# Fitting a minibinder to a bacterial GIY-YIG protein

Our target is a bacterial protein containing a GIY-YIG domain. The site is mostly helical, with strands alongside, and mixes hydrophobic side chains with charged ones.

Here is the target: MYHLYILKCADGTLYTGITVDLKRRMMEHNSSARGAKYTRGRRPVTLVFSKKFRTRSAASVAESRIKKLSRREKLAVVKKYGSMDLK

And here is our starting minibinder, 91 residues long: QSKEEVEKLMEKVIEYVKEYGVDEEEVRKELKEYLEEGLKGGGEFFFLLFSLALKEKGVKVSKELVRLLYRIFIGEEDEEEIEEYYKLINQ

Here is the predicted structure of the unmutated complex.
């Protein structure tokens, strides 16, 4: 029910977040004033990874740890678990 | 895999990371936290995240360490998966 996700921003940086509605959140990041401050200045953003968690606790632990990783290490997560079919 | 067996493996991880000047108490606490979440589902995902977290702290993530962590989180050995994770972590 909780989606952990990573976005690739236009400047090549990565953004990590969690949401209960991935489709709505992606739209907000790319086109709404409700998007995160970080991503509004770096549009367009592309979804490069998502993983569903049953609990907020698991999603929050994973989010916190991913945010502390280097860009190279975040890319390792994307390479292992990322979608090749972005639609 | 018994709780005692897992604790023995965790101590081997702590002994390994000791030489890299990391905070052993912090690593032990984080390993327990990651394992608790991994047992609820997605054990391989939390295994990868913890391995990368150790790398970020400056620990050399050898194949031996990957094998120890894989056994802790997944509870078995799959040499092909261990090799793939080792290569992924060290790219």
């Amino acid at each position: 029910m909780y989606h952990l996700y990573i976005l690739k921003c236009a400047d090549g940086t990565l953004y990590t977040g969690i949401t209960v509605d991935l489709k709505r959140r992606m739209m907000e990041h790319n086109s709404s004033a409700r998007g995160a401050k970080y991503t509004r200045g770096r549009r367009p953003v592309t979804l490069v990874f998502s993983k569903k968690f049953r609990t907020r606790s698991a999603a929050s632990v994973a989010e916190s740890r991913i945010k502390k990783l280097s860009r190279r290490e975040k890319l390792a997560v994307v390479k292992k678990y990322g979608s090749m079919d972005l639609k | 895999q018994s709780k005692e067996e897992v604790e023995k493996l965790m101590e081997k991880v702590i002994e390994y990371v000791k030489e890299y000047g990391v905070d052993e108490e912090e690593v032990r606490k984080e390993l327990k936290e990651y394992l608790e979440e991994g047992l609820k589902g997605g054990g391989e995902f939390f295994f990868l995240l913890f391995s990368l977290a150790l790398k970020e702290k400056g620990v050399k993530v050898s194949k031996e360490l990957v094998r120890l962590l894989y056994r802790i989180f997944i509870g078995e050995e799959d040499e092909e998966e261990i090799e793939e994770y080792y290569k992924l972590i060290n790219q």

Every structure and binding effect we discuss comes from computation, with no measurement behind it.

The binder's helix 3 runs across the site, from target Phe53 to Glu73. Its helix 2 lies by target Arg65, and its helix 5 by target Lys80. Each round edits the best binder so far, which we call the incumbent, and only an improvement replaces it.

## Helix 3 and its neighbour

We begin with p.Phe45Asp, which gives a poorer predicted binder. On helix 3, binder Phe45 rests against target Leu4, Phe49, Lys51, Phe53 and Tyr81. With aspartate, the binder cannot be placed reliably, probably because a short, charged side chain suits these largely hydrophobic surroundings badly.

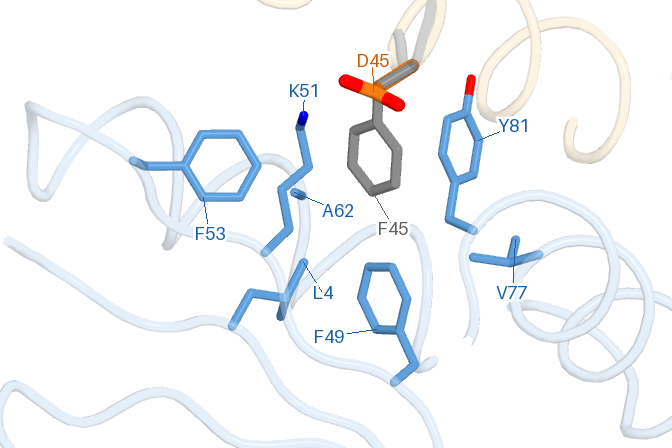
Here p.Phe45Asp is overlaid on the incumbent's pose, with the old side chain gray, the new one orange, and target residues including Phe49, Phe53 and Tyr81 blue. In every panel, a dashed line is a polar contact in that particular model; only those that persist from model to model count as bonds in the text.

Round two pairs p.Lys40Asp with p.Phe45Arg and is predicted to destabilize the complex. Binder Lys40, on helix 2, only grazes target Arg54 and Ser57, and the variant has no dependable pose. The lost ring is the likelier cause, though the edits are not separated.

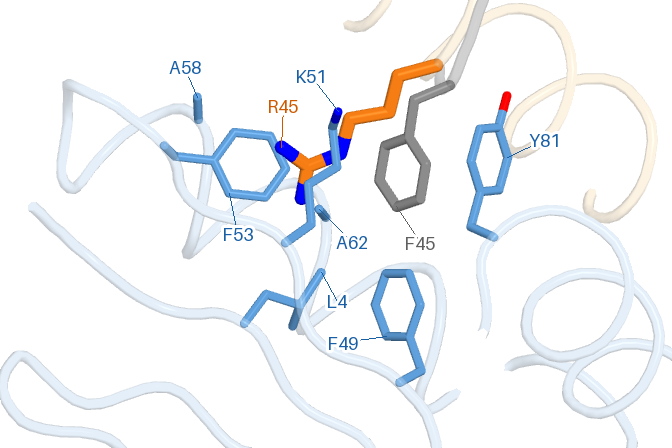
We see p.Phe45Arg on the incumbent's pose, among target Leu4, Phe49, Phe53 and Tyr81.

Next, p.Val27Leu and p.Leu52Phe make a better predicted binder, and both are kept. Binder position 27, on helix 2, has no lasting target contact either way. On helix 3, Phe52 meets target Leu69 and Glu73 just as leucine does, perhaps covering them more fully. Binder Leu49 and Ala53 also gain contact with target Arg65.

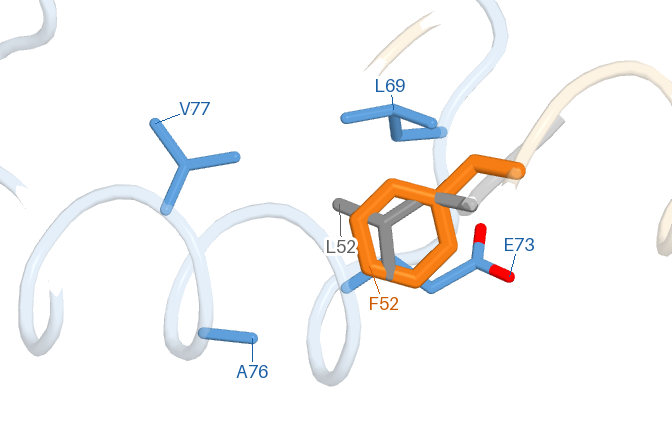
The edit p.Leu52Phe faces target Leu69, Glu73, Ala76 and Val77.

With p.Ser2Glu and p.Phe52Tyr, we get a poorer predicted binder. Binder position 2 sits in a loop off the interface, and Tyr52 still meets target Leu69 and Glu73. The added hydroxyl may be costly to bury, but the contacts leave the cause open.

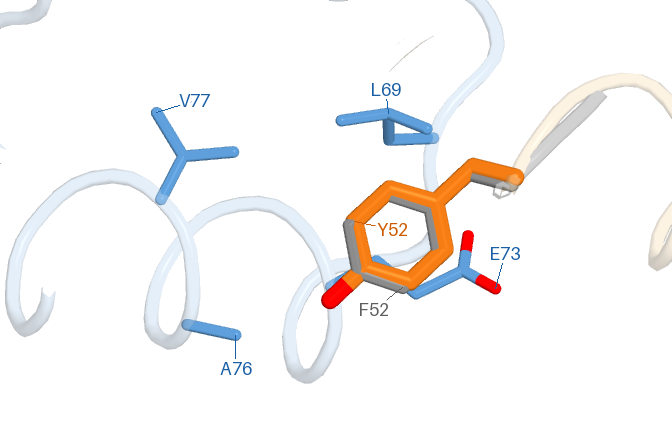
Target Leu69, Glu73, Ala76 and Val77 appear around p.Phe52Tyr.

Round five, p.Phe45Glu, is predicted to destabilize the complex greatly. The incumbent's ring now also reaches target Ala62 and Ile66, whereas glutamate leaves the pose uncertain. As with aspartate, we can infer that this patch accepts a charge poorly.

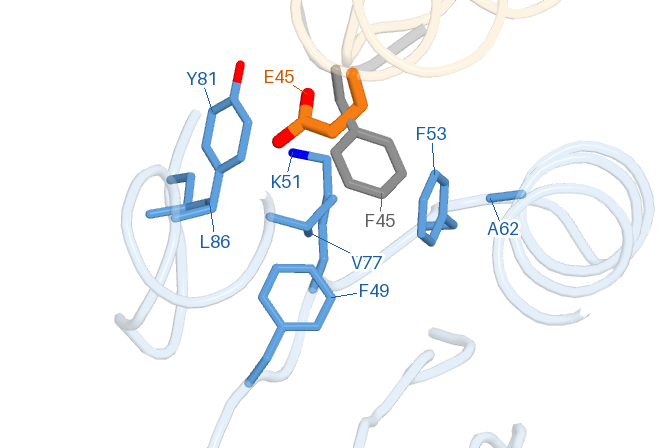
Overlaid on the incumbent's pose, p.Phe45Glu sits among target Phe49, Phe53, Ala62 and Tyr81.

## The flanking helices and the middle of the site

Together, p.Glu37Arg and p.Phe46Leu yield a much poorer predicted binder. Binder Glu37, on helix 2, hydrogen-bonds to target Ser57 and the backbone of Ala58, while binder Phe46 lies against target Phe53, Val61 and Ala62. No trustworthy pose remains. Losing either the hydrogen-bond acceptor or the ring could be responsible.

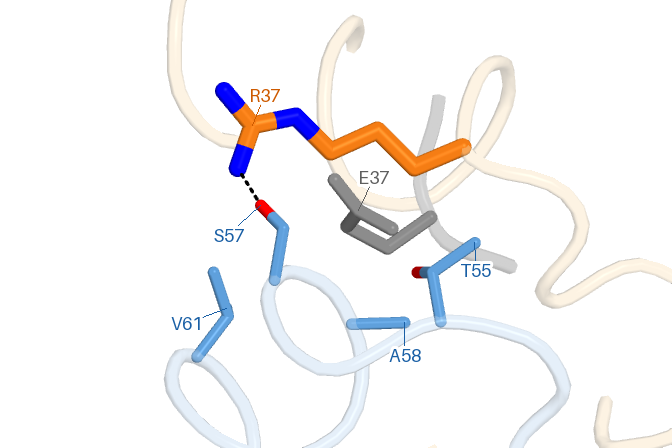
Here p.Glu37Arg is drawn with target Thr55, Ser57, Ala58 and Val61.

Round seven, p.Glu36Ala, is predicted to stabilize the complex and joins the incumbent. Neither side chain touches the target consistently, so the effect seems indirect, perhaps alanine steadying helix 2. Elsewhere, binder Tyr34 gains contact with target Val61, and binder Glu81 forms a salt bridge with target Lys80.

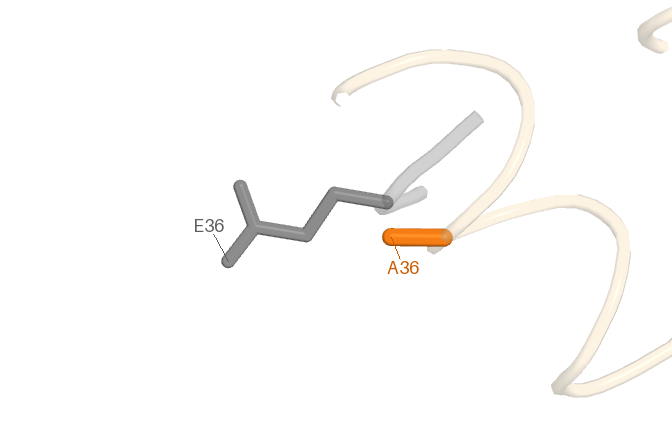
This is p.Glu36Ala, with no target residue near enough to draw.

Now p.Tyr85His gives a far poorer predicted binder. On helix 5, binder Tyr85 leans on target Lys80 and hydrogen-bonds to target Tyr81. Histidine hardly reaches either, which suggests that its smaller ring cannot span the gap.

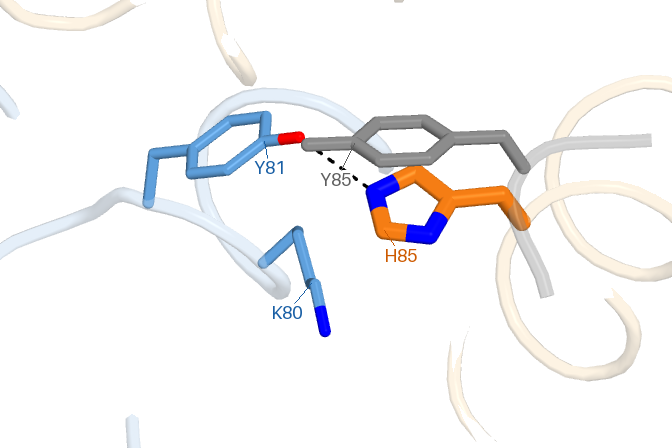
Target Lys80 and Tyr81 stand beside p.Tyr85His.

The pair p.Leu48Ala and p.Leu49Ala is predicted to destabilize the complex severely. In the incumbent's helix 3, Leu48 contacts target Tyr81, and Leu49 contacts target Ala62 and Arg65. Trimming both leaves no reliable pose, presumably for lack of hydrophobic bulk, though we cannot divide the blame.

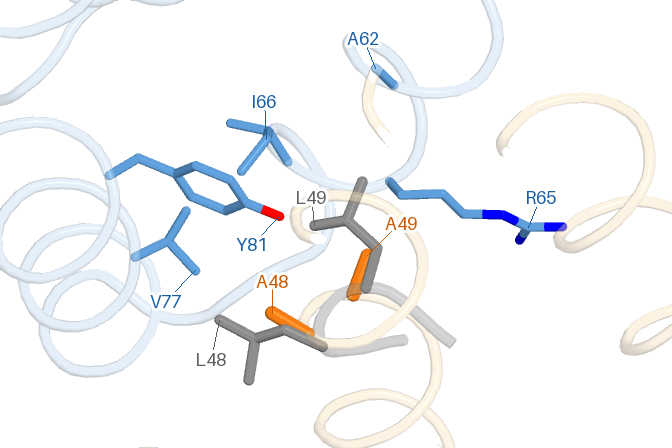
We see p.Leu48Ala and p.Leu49Ala near target Ala62, Arg65, Ile66, Val77 and Tyr81.

## Around target Leu69 and Lys80

Round ten combines p.Glu56Gln and p.Tyr85Thr, and the result is a poorer predicted binder. Binder position 56, on helix 3, trades a salt bridge with target Arg65 for hydrogen bonds to target Glu73 and the Lys68 backbone. Binder Thr85 loses tyrosine's contacts, which may outweigh those new bonds.

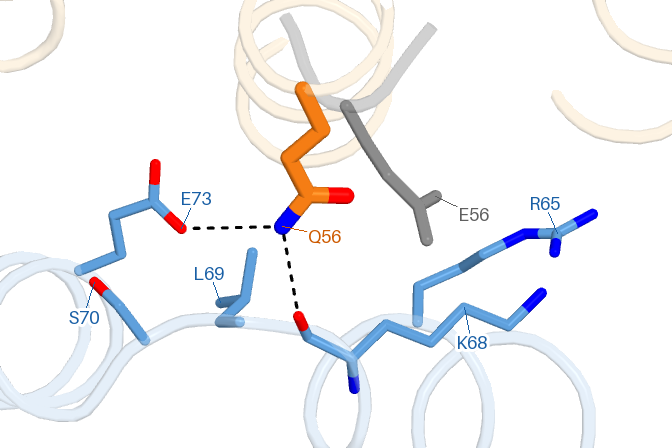
The edit p.Glu56Gln appears with target Arg65, Lys68, Leu69 and Glu73.

On its own, p.Glu56Arg is predicted to stabilize the complex, so we carry it forward. Arginine gives up the salt bridge to target Arg65 and only brushes target Lys68 and Leu69. But the pose shifts, bringing binder Phe45 against target Ile66 and Val77, and binder Glu44 against target Tyr81. The benefit may lie in that resettling.

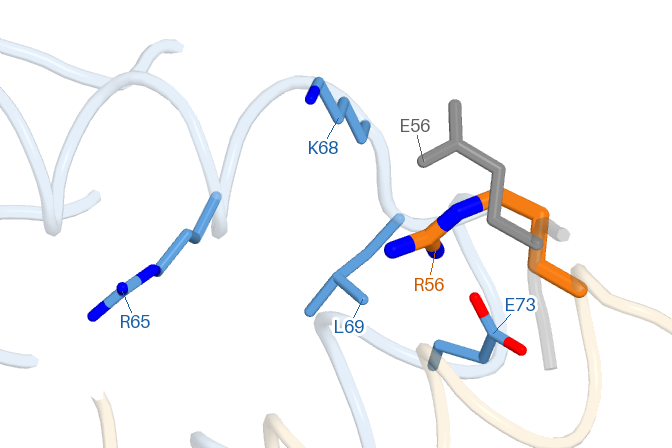
Target Arg65, Lys68, Leu69 and Glu73 are shown with p.Glu56Arg.

Round twelve, the reversion p.Phe52Leu, produces a much poorer predicted binder. The ring covers target Leu69, Glu73 and Ala76, and with leucine the placement becomes uncertain. This single edit isolates the value of binder Phe52 in the current design, plausibly its broad, flat surface.

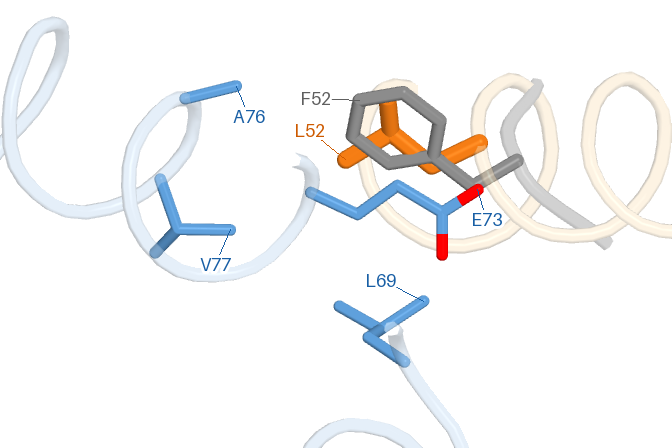
Here p.Phe52Leu lies opposite target Leu69, Glu73, Ala76 and Val77.

Combining p.Phe52Leu with p.Arg56Gln is predicted to destabilize the complex sharply. Of the ring's partners, binder Leu52 keeps only target Leu69. Binder Gln56 hydrogen-bonds to the backbone of target Lys68, but apparently cannot make up for the lost packing.

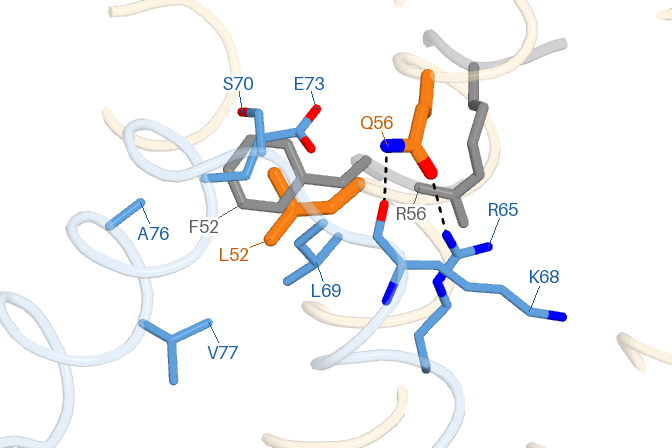
Both p.Phe52Leu and p.Arg56Gln appear near target Lys68, Leu69, Glu73 and Ala76.

With p.Tyr85Glu, the design is a far poorer predicted binder. Glutamate keeps a hydrogen bond to target Tyr81 and replaces packing against target Lys80 with a salt bridge. That sounds attractive, but salt bridges compete with water, and a ring along lysine's hydrocarbon chain is probably worth more.

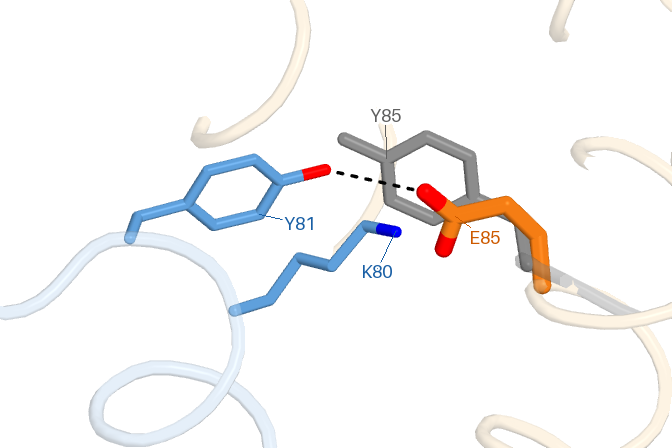
The edit p.Tyr85Glu is drawn beside target Lys80 and Tyr81.

## The strand patch and the binder's periphery

Round fifteen brings p.Lys40Ala and p.Gly41Asn, both on helix 2, and this better predicted binder becomes the incumbent. Binder position 40 makes no persistent contact before or after. Where glycine only skims target Lys51, binder Asn41 makes a backbone hydrogen bond to it and rests against target Phe53. That points to asparagine, though neither edit is tested alone.

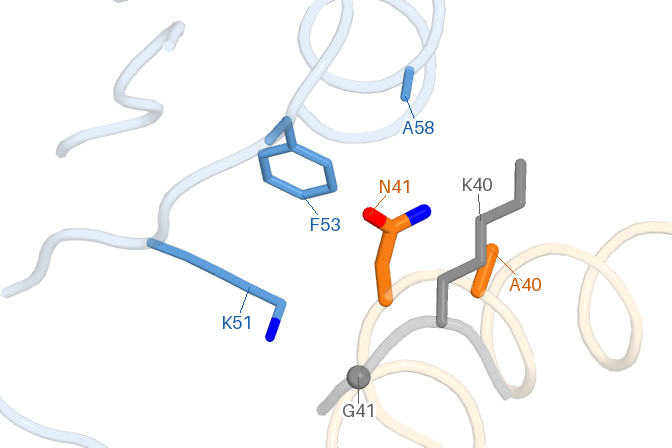
We see p.Lys40Ala and p.Gly41Asn with target Lys51, Phe53 and Ala58.

The charge reversals p.Lys3Glu and p.Glu64Lys are predicted to destabilize the complex greatly. These positions, on binder helices 1 and 4, stay off the interface. Binder Tyr34 and Leu49 lose contacts with target Arg65, and binder Leu48 with target Tyr81, but the contacts do not tell us why.

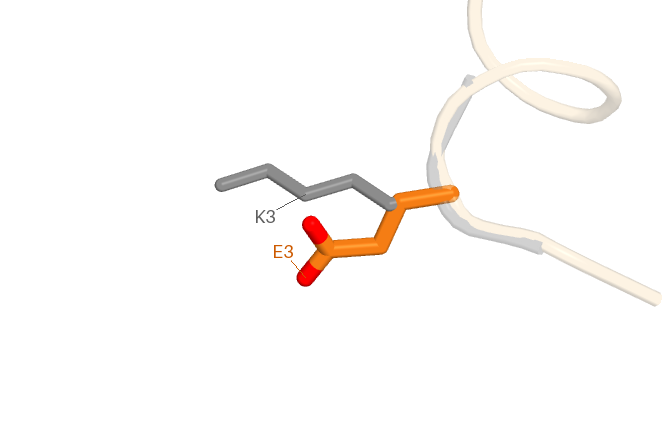
Here is p.Lys3Glu, too far from the target for any of its residues to appear.

Next comes p.Phe46Glu, a much poorer predicted binder. The helix 3 ring packs against target Phe53, while glutamate merely grazes target Arg65. Binder Asn41 also loses its hydrogen bond and its contact with target Phe53, so the ring may support this whole corner.

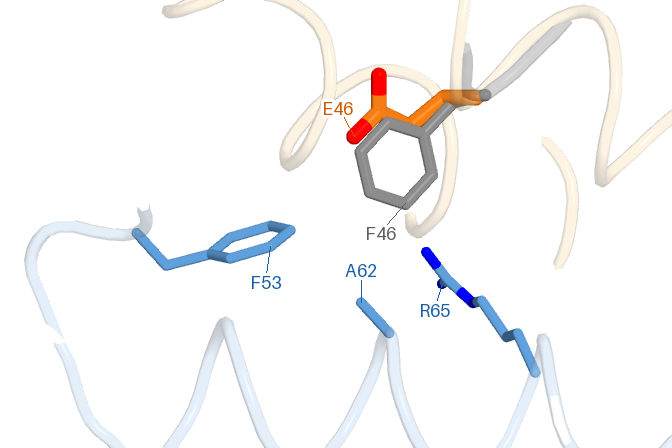
Target Phe53, Ala62 and Arg65 accompany p.Phe46Glu.

In round eighteen, p.Arg56Tyr and p.Tyr85Glu are predicted to destabilize the complex severely. The incumbent's Arg56 touches the target only lightly, while its Tyr85 lies against target Lys80 and Tyr81. The variant has no dependable pose. Since p.Tyr85Glu fares badly alone, we learn little about tyrosine at position 56.

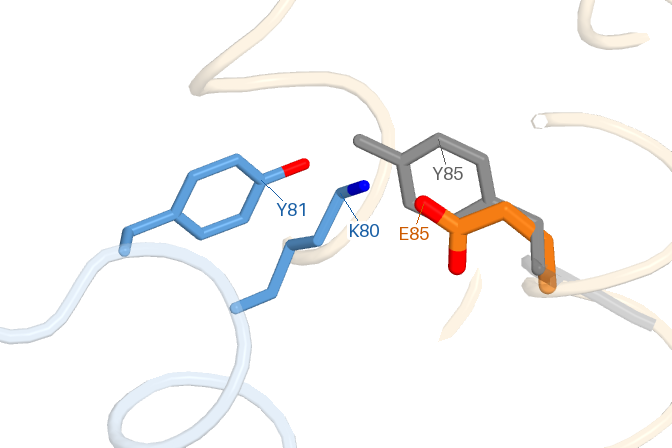
Laid onto the incumbent's pose, p.Tyr85Glu appears with target Lys80 and Tyr81.

## The whole interface

The design from round fifteen is our overall best, and a far better predicted binder than the start, with a confidently modelled interface. It carries p.Val27Leu, p.Glu36Ala, p.Lys40Ala, p.Gly41Asn, p.Leu52Phe and p.Glu56Arg.

Here is its sequence: QSKEEVEKLMEKVIEYVKEYGVDEEELRKELKEYLAEGLANGGEFFFLLFSFALKRKGVKVSKELVRLLYRIFIGEEDEEEIEEYYKLINQ

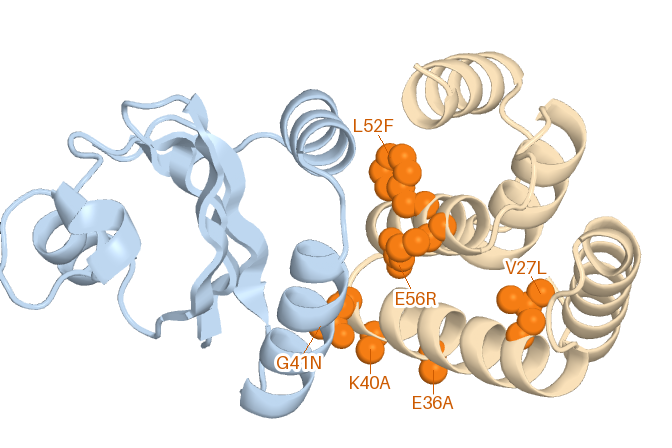
The final complex shows the target in pale blue and the binder in pale orange, with side chains changed from the start as orange spheres.

So what does this target want? The predictions favor a hydrophobic, aromatic face on binder helix 3: Phe45 against target Phe49, Lys51, Ile66 and Tyr81; Phe46 against target Phe53; and Phe52 over target Leu69, Glu73 and Ala76. Between them, binder Leu48 and Leu49, tested only together, supply bulk.

On helix 5, they favor Tyr85, which both packs and hydrogen-bonds, while binder Glu81 and Glu84 pair with target Lys80. They also favor binder Ala36, Arg56, and Asn41 together with Ala40, although some of these gains look indirect.

The predictions argue against charge at binder positions 45 and 46, against smaller side chains at 52 and 85, and against trading a well-seated ring for a polar contact. Nor should we assume that charge reversals away from the interface are harmless.